Mutation steps on a nanobody against a Rhodobacterales metallopeptidase family protein

Target, a metallopeptidase family protein from Rhodobacterales: MRHDDAHFERIARETVEAFPPALLKAAREVSLRVAEWPTPEMMADLDIRDPRDLTGLYEGTPLPEKSFSDPAPWPDTVWLFRQPILAEWRERPGQSLDELIAHVTVHEFAHHFGWSDEEIGRIAPWWE

Starting nanobody (VHH), numbered sequentially along its chain: QVQLQESGGGLVQAGGSLRLSCAASGTISSNNLMGWYRQAPGKEREFVATILPYLPPDYADSVKGRFTISRDNAKNTVYLQMNSLKPEDTAVYYCAVFTNPFNIDDDEFAYWGQGTQVTVSS

The predicted pose of the binder on its target:
């Protein structure tokens, strides 16, 4: 069975569509993209040396900060990185790939809603 | 831990108004989803309204245009202004806080008040 880009995108979109109504309209306005690997620019911006350490990324201005700055000069985008996610999944036999994809998706969307890593860790500690 | 204290319930005639309040204390973040649910005798608890900062409120269809939810983030208090009340609105109203707004069905992250009775007479 292939766990290709289409599978990742489907699980991620299903995860977003299961958000409660309070979040759903705003979440639908965020672009969801799947890539094989983070780009060198993404890694440099985050001071990351090993691309396997970056399973997902939120790029944009979180909602609480939009009233502080000009209208979002950058598109709001959630990235999922397929190879880093697969690498993490393979290191944990018995872990569901679909659950890992969903956890990464929620984590990155939480940043759009202005959650800190600490707040995310209390509900979905996927980086353990 | 989150503790919730509701107030503002009571008896009111149809067409009248009430304002419910719920003060939340304990480990609360402005990112927690707050809301109101209600339960009439013999029925399941049903959604009324929820609110997050920076986003429009969400309402059950049965209350749209009549009820308004609002939130004072500095006080961690949520309000429900109920106008044009109908006998069908009679229920115990529960304040809720969800510390995981991405999955409100997960009881580990859901906190409920004790409820306040609203009775709307003809």
């Amino acid at each position: 069975m292939r766990h290709d880009d289409a599978h990742f995108e489907r699980i991620a979109r299903e995860t977003v569509e299961a958000f409660p109504p309070a979040l759903l309209k705003a979440a639908r306005e965020v672009s969801l993209r799947v890539a094989e690997w983070p780009t060198p620019e993404m890694m440099a911006d985050l001071d990351i040396r090993d691309p396997r350490d970056l399973t997902g990324l939120y790029e944009g201005t979180p909602l609480p900060e939009k009233s502080f700055s000009d209208p979002a000069p950058w598109p709001d985008t959630v990235w999922l990185f397929r190879q880093p996610i697969l690498a993490e999944w393979r290191e944990r036999p018995g872990q569901s790939l679909d659950e890992l994809i969903a956890h990464v998706t929620v984590h990155e969307f939480a940043h759009h809603f202005g959650w800190s890593d600490e707040e995310i860790g209390r509900i979905a500690p996927w980086w353990e | 831990q989150v503790q919730l204290q509701e107030s503002g319930g009571g008896l009111v005639q149809a067409g009248g108004s009430l304002r419910l309040s719920c003060a939340a204390s304990g480990t609360i973040s402005s990112n927690n989803l707050m809301g109101w649910y209600r339960q009439a005798p013999g029925k399941e608890r049903e959604f009324v309204a929820t609110i997050l900062p920076y986003l429009p409120p969400d309402y059950a269809d049965s209350v749209k245009g009549r009820f308004t939810i609002s939130r004072d983030n500095a006080k961690n208090t949520v309000y429900l202004q109920m106008n044009s009340l109908k006998p069908e609105d009679t229920a115990v109203y529960y304040c809720a806080v969800f510390t995981n707004p991405f999955n409100i069905d997960d009881d580990e992250f859901a906190y409920w008040g004790q409820g306040t009775q609203v009775t709307v007479s003809s």

Nothing was measured experimentally; all structures and effects on binding are computational predictions.

Step 1. The starting design, as the first parent, received p.Asn31Tyr/p.Leu55Asn. Binder Asn31 in CDR1 had rested against target Trp115 and hydrogen-bonded to Glu119, while Leu55 in CDR2 had touched target Leu63 and Phe113. Predicted binding was reduced, and the parent was kept. Tyr31 met target Trp115, Glu119 and Ile123 without the hydrogen bond, and Asn55 retained only Phe113. The lost bond or the polar amide on a hydrophobic patch could have been responsible.

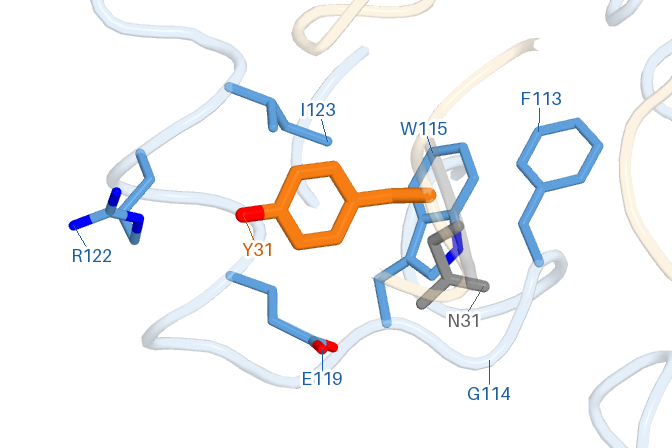
The p.Asn31Tyr site, with the old side chain in gray, the new one in orange and target residues, including Trp115, Glu119 and Ile123, in blue. In every panel, a dashed line is a polar contact in that particular model; the text follows the consensus of the predictions, so the two can differ.

Step 2. The mutation p.Ile104Ser replaced a CDR3 residue that had lain against Pro20 in a target loop. Predicted affinity was much lower, and the variant could not be placed reliably on the target. A small, polar serine probably could not cover the proline ring as isoleucine had.

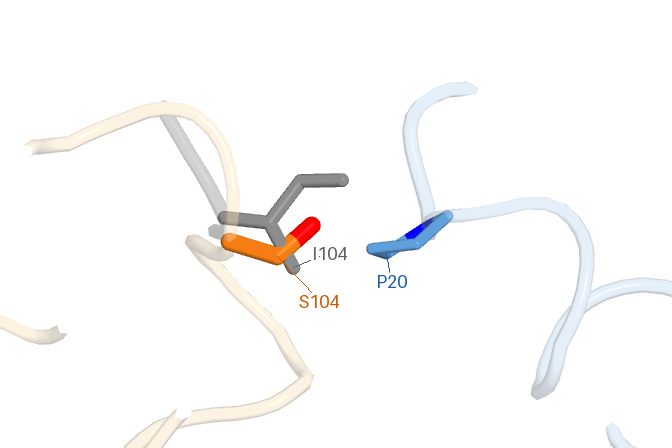
The p.Ile104Ser site with target Pro20.

Step 3. In CDR2, p.Thr50Val/p.Tyr54His changed a threonine that had grazed target Ala22 and a tyrosine that had contacted target Leu63 and Pro64. Predicted binding was essentially unchanged, and the pair was not adopted. Val50 remained peripheral, and His54 kept Pro64 alone. Contact with target Ala22 passed from binder Leu33 to Asp58. A smaller ring seemed sufficient at position 54.

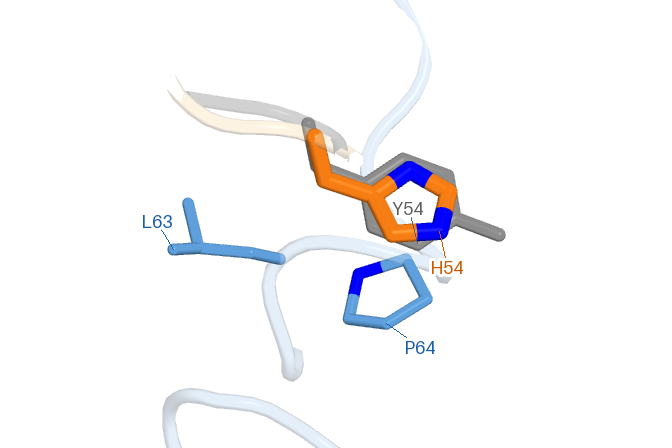
The p.Tyr54His site with target Leu63 and Pro64.

Step 4. With p.Leu55Arg, arginine replaced the CDR2 leucine that had sat against target Leu63 and Phe113. This was predicted to weaken binding greatly. No dependable binding arrangement emerged, plausibly because a long, charged side chain suited those nonpolar neighbours poorly.

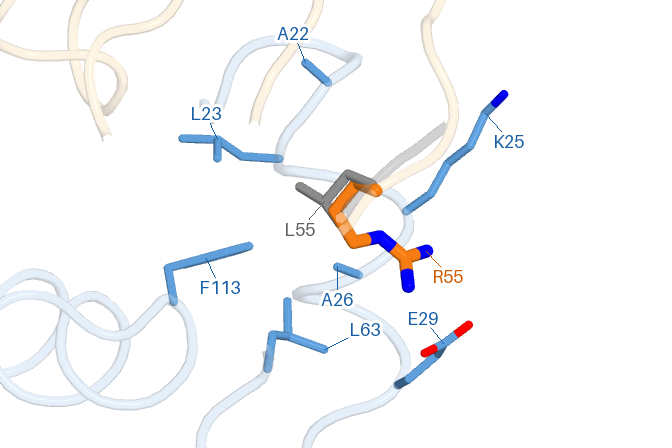
The p.Leu55Arg site among target residues including Leu23, Ala26, Leu63 and Phe113.

Step 5. The mutation p.Phe102Tyr added a hydroxyl to the CDR3 ring that had nestled among target Phe19, Leu23, Val106, Ala110, Phe113 and Trp115. Predicted affinity stayed about level, so the parent kept phenylalanine. Tyr102 preserved most of that packing, reached target Trp126 and hydrogen-bonded to the backbone of Val106 and Ala110. Binder Ser30 replaced Asn31 in bonding to target Glu119, while binder Leu55 and Phe109 lost target Phe113 and Ile123, respectively. These losses, or the cost of burying a hydroxyl, may have offset the new bonds.

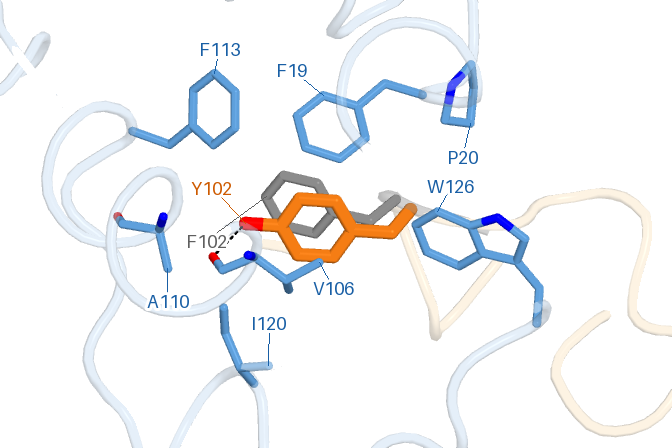
The p.Phe102Tyr site with target residues including Phe19, Val106, Ala110 and Trp126.

Step 6. Introducing p.Tyr54Gly removed the CDR2 side chain that had leaned on target Leu63 and Pro64. The modelled interface deteriorated. Gly54 made no persistent contact with the target. Since histidine had been tolerated, losing the ring against Pro64 was a likely cause, although glycine may also have loosened the loop.

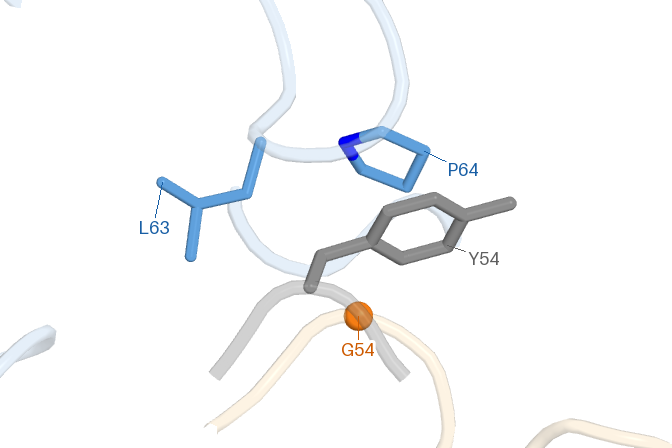
The p.Tyr54Gly site with target Leu63 and Pro64.

Step 7. The same binder tyrosine, beside target Leu63 and Pro64, underwent p.Tyr54Phe. There was no appreciable change in predicted binding, and tyrosine stayed in the parent. Like histidine, Phe54 touched only Pro64, which suggested that a ring against the proline mattered more than the hydroxyl or the Leu63 contact.

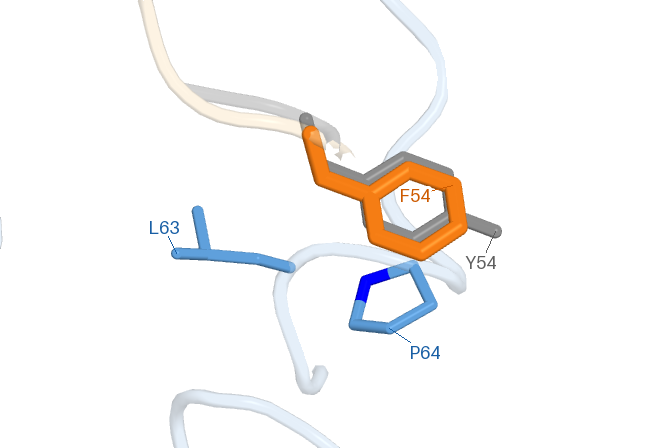
The p.Tyr54Phe site with target Leu63 and Pro64.

Step 8. The pair p.Thr99Val/p.Asn103Leu altered CDR3, where Thr99 had brushed target Trp115 and Ile123 and Asn103 had just reached target Pro20. Predicted affinity was lower. Val99 remained marginal, Leu103 met target Trp126, and binder Asp58 picked up target Pro21, but binder Asn31 lost its hydrogen bond to target Glu119. That loss may have outweighed the added packing; the two mutations' effects could not be separated.

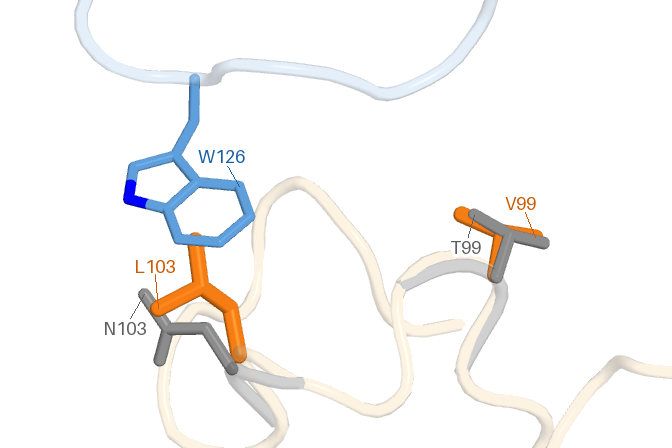
The p.Thr99Val/p.Asn103Leu sites with target Trp126.

Step 9. Adjacent CDR3 residues changed in p.Thr99Pro/p.Asn100Arg. Thr99 had lain at the fringe of target Trp115 and Ile123, and Asn100 had rested on Ile123. Together the mutations were predicted to impair binding severely, and the complex could not be modelled with confidence. Proline might have distorted the loop, or arginine might have fitted poorly beside the nonpolar isoleucine.

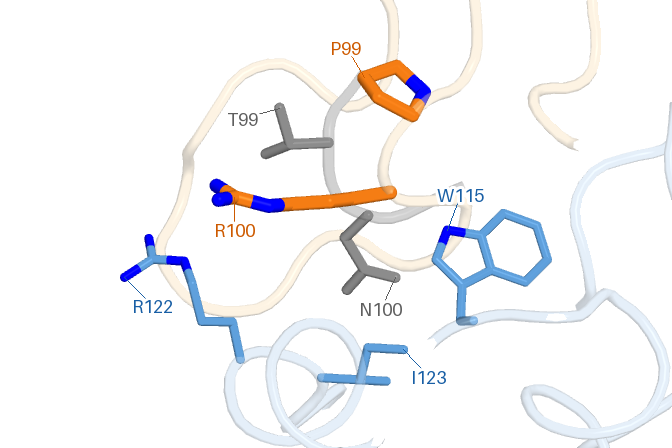
The p.Thr99Pro/p.Asn100Arg sites with target Trp115, Arg122 and Ile123.

Step 10. In p.Tyr54Trp/p.Phe102Arg, the CDR2 ring on target Leu63 and Pro64 changed along with the CDR3 ring in the target pocket around Phe19, Val106 and Trp115. Predicted binding was sharply reduced. The variant's position on the target was uncertain. Putting a charge into that hydrophobic pocket seemed the likelier cause, though Trp54 was not tested alone.

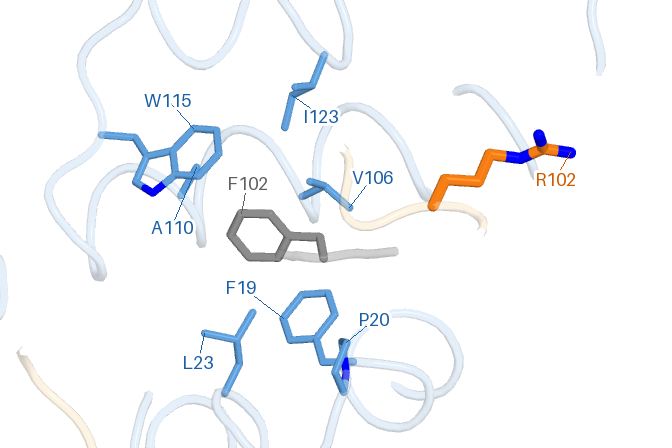
The p.Phe102Arg site, with the variant laid onto the parent's pose, among target residues including Phe19, Leu23, Val106 and Trp115.

Step 11. The mutations p.Leu33Met/p.Asp58Tyr replaced CDR1 Leu33, which had contacted target Ala22, and CDR2 Asp58, which had only skimmed target Pro21 and Ala22. Predicted binding was improved, and this variant became the parent. Tyr58 settled against Pro21 and Ala22 on a target helix, whereas Met33 made only glancing contact with target Pro20 and Ala22. An aromatic ring probably suited this nonpolar surface better than a carboxylate, but neither mutation was isolated, so the credit belonged to the pair.

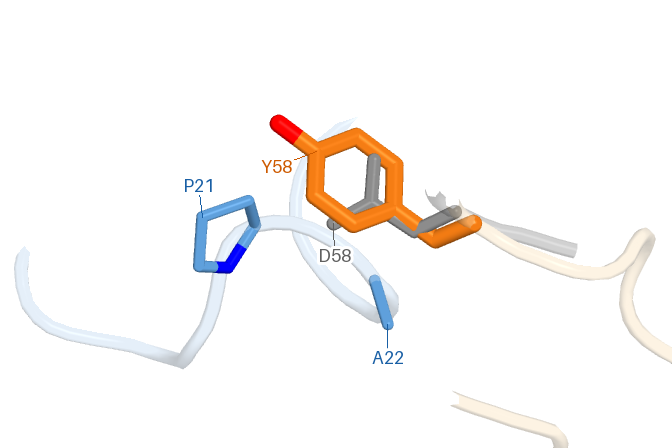
The p.Asp58Tyr site with target Pro21 and Ala22.

Step 12. The new parent received p.Asn31Ile/p.Thr99Met. Binder Asn31 had touched target Trp115 and bonded to Glu119, and binder Thr99 had grazed target Trp115 and Ile123. Predicted affinity was far lower, with no trustworthy placement from which to read contacts. Isoleucine's side chain could not supply the hydrogen bond, a possible cause, although the longer methionine might also have interfered.

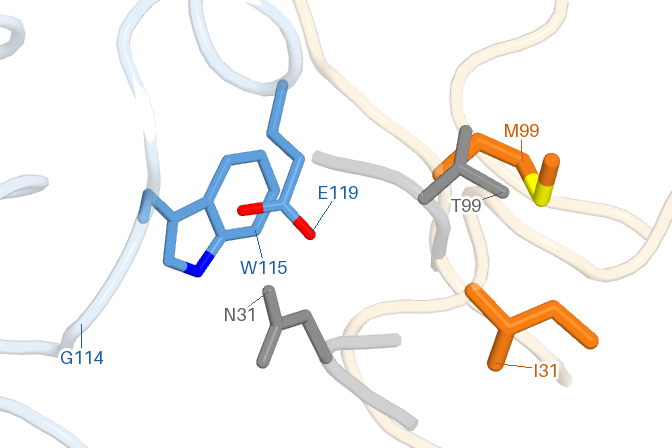
The p.Asn31Ile/p.Thr99Met sites, with the variant laid onto the parent's pose, beside target Gly114, Trp115 and Glu119.

Step 13. The pair p.Tyr54Gly/p.Thr99Leu changed binder Tyr54, which in this parent had rested on target Pro64, and Thr99, still at the edge of target Trp115 and Ile123. It was predicted to weaken binding. Gly54 scarcely reached target Leu63 and Pro64, Leu99 gained no firm contact, and binder Phe102 lost target Trp115. As in step 6, the missing ring was a plausible cause, though Leu99 may have contributed.

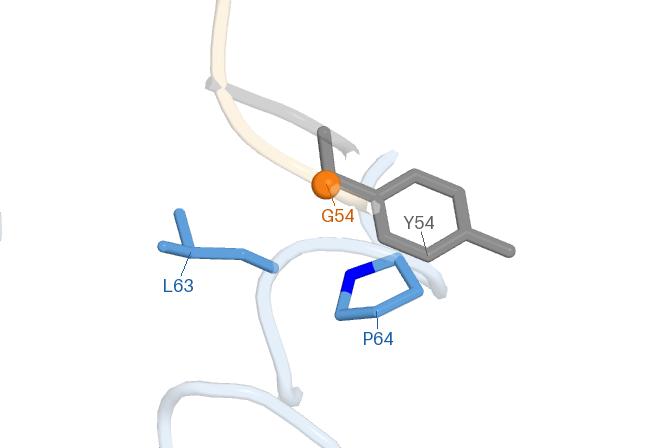
The p.Tyr54Gly site beside target Leu63 and Pro64.

Step 14. In CDR2, p.Leu52Phe enlarged a side chain that had touched target Leu23. The modelled interface improved, and the mutation was carried forward into a new parent. Phe52 bridged target Leu23 and Phe113. Binder Ser29 regained a hydrogen bond to target Glu119 seen in the starting design, while binder Asn31 added one to the backbone of target Gly114 and another from its own backbone to Trp115. The larger ring probably filled hydrophobic space and helped seat CDR1.

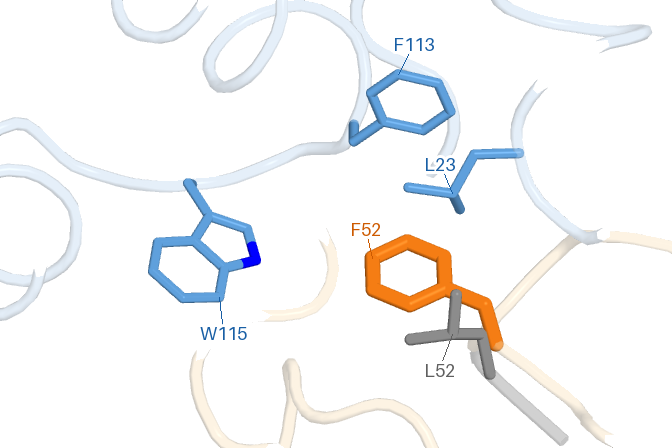
The p.Leu52Phe site with target Leu23, Phe113 and Trp115.

Step 15. Next came p.Asn31Val/p.Asn103Leu. Binder Asn31 had hydrogen-bonded to target Gly114, Trp115 and Glu119, and binder Asn103 had brushed target Pro20. Predicted binding was greatly reduced. Val31 kept the packing and backbone bond with Trp115 but lost the side-chain bonds. Leu103 found no lasting partner, and binder Phe102 lost target Trp115 and Ile123. Removal of the Asn31 amide was consistent with steps 1 and 12 as an explanation, although Leu103 had also accompanied the decline in step 8.

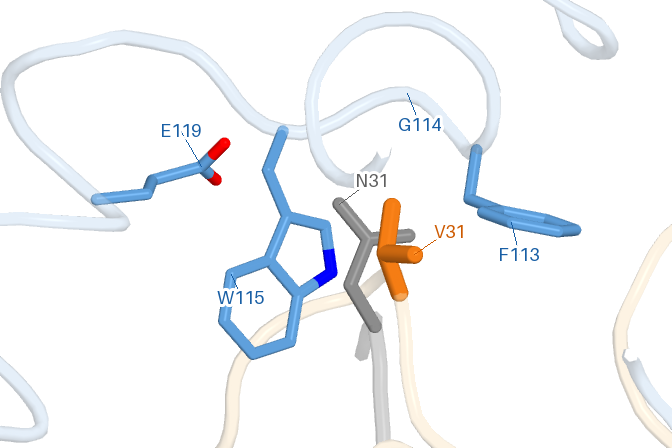
The p.Asn31Val site with target Phe113, Gly114, Trp115 and Glu119.

Step 16. The mutation p.Asn100Trp placed an indole where the CDR3 asparagine had lain against target Ile123. The modelled interface deteriorated markedly. Trp100 reached target Val106, Ile120 and Ile123, but the nanobody shifted. Binder Asn31 lost its backbone bond to target Trp115, and binder Met33 and Leu55 lost target Ala22 and Phe113, respectively. The bulky ring appeared to win local contacts at the expense of the other loops.

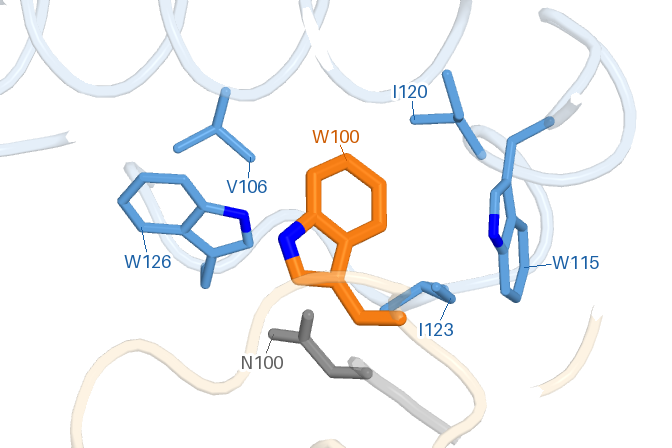
The p.Asn100Trp site with target residues including Val106, Ile120 and Ile123.

Step 17. With p.Phe102Leu, an aliphatic side chain replaced the CDR3 ring that had contacted target Phe19, Leu23, Val106, Ala110, Phe113, Trp115 and Ile123. This was predicted to impair binding substantially, and no reliable model of the complex resulted. Because tyrosine had been tolerated, the pocket seemed to require the size and flat shape of an aromatic ring as well as hydrophobicity.

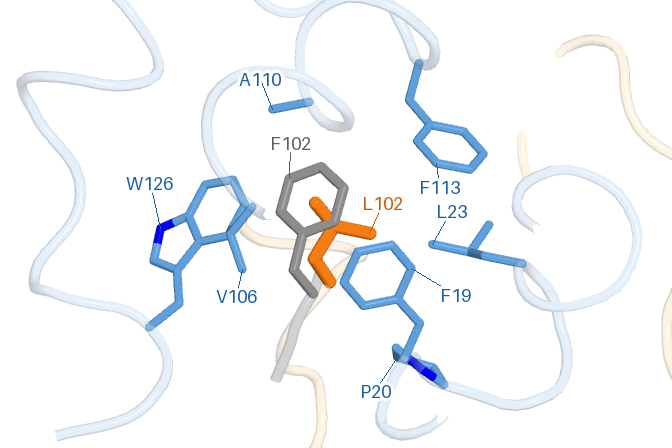
The p.Phe102Leu site with target residues including Phe19, Leu23, Val106 and Phe113.

The best design was the parent established in step 14, carrying p.Leu33Met/p.Leu52Phe/p.Asp58Tyr. Its predicted affinity was much higher than that of the starting design, and its interface was modelled with moderate confidence.

Final sequence: QVQLQESGGGLVQAGGSLRLSCAASGTISSNNMMGWYRQAPGKEREFVATIFPYLPPYYADSVKGRFTISRDNAKNTVYLQMNSLKPEDTAVYYCAVFTNPFNIDDDEFAYWGQGTQVTVSS

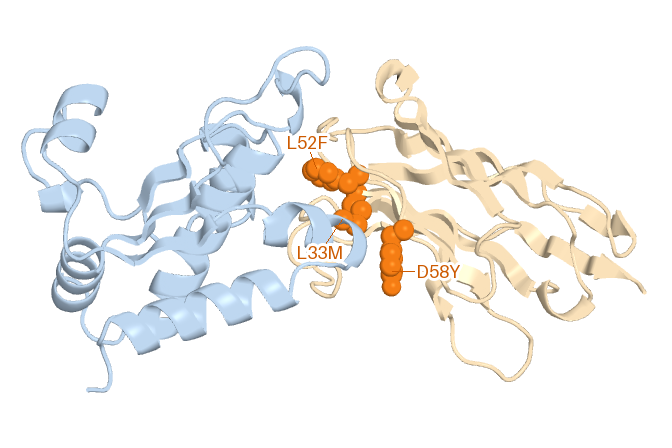
The whole final complex, with the target in pale blue, the binder in pale orange and side chains that differ from the start as orange spheres.

For this target, the predictions favored a broad hydrophobic interface built around an aromatic residue at binder position 102. Phenylalanine or tyrosine suited the target pocket lined by Phe19, Leu23, Val106, Ala110, Phe113 and Trp115. In CDR2 they favored phenylalanine at 52 against target Leu23 and Phe113, leucine at 55 on the same patch, and a ring at 54 against target Pro64, where tyrosine, phenylalanine and histidine fared similarly. Binder Met33 and Tyr58 were favored as a pair and together covered target Pro20 through Leu23 in the final model, with the nonpolar binder Ile104 also on Pro20.

Beside this surface, the predictions favored small hydrogen-bonding residues. Binder Ser29 and Asn31 engaged target Glu119, and Asn31 also bonded to the target loop at Gly114 and Trp115, although Ser29 was never mutated and Asn31 never alone. The predictions argued against arginine at binder position 55, leucine and probably arginine at 102, glycine at 54, serine at 104, bulky residues at 100 and loss of the amide at 31. No variant that replaced binder Thr99 was favored, though each carried a second mutation. New contacts tended to improve predicted binding when they left the existing packing and hydrogen bonds largely in place.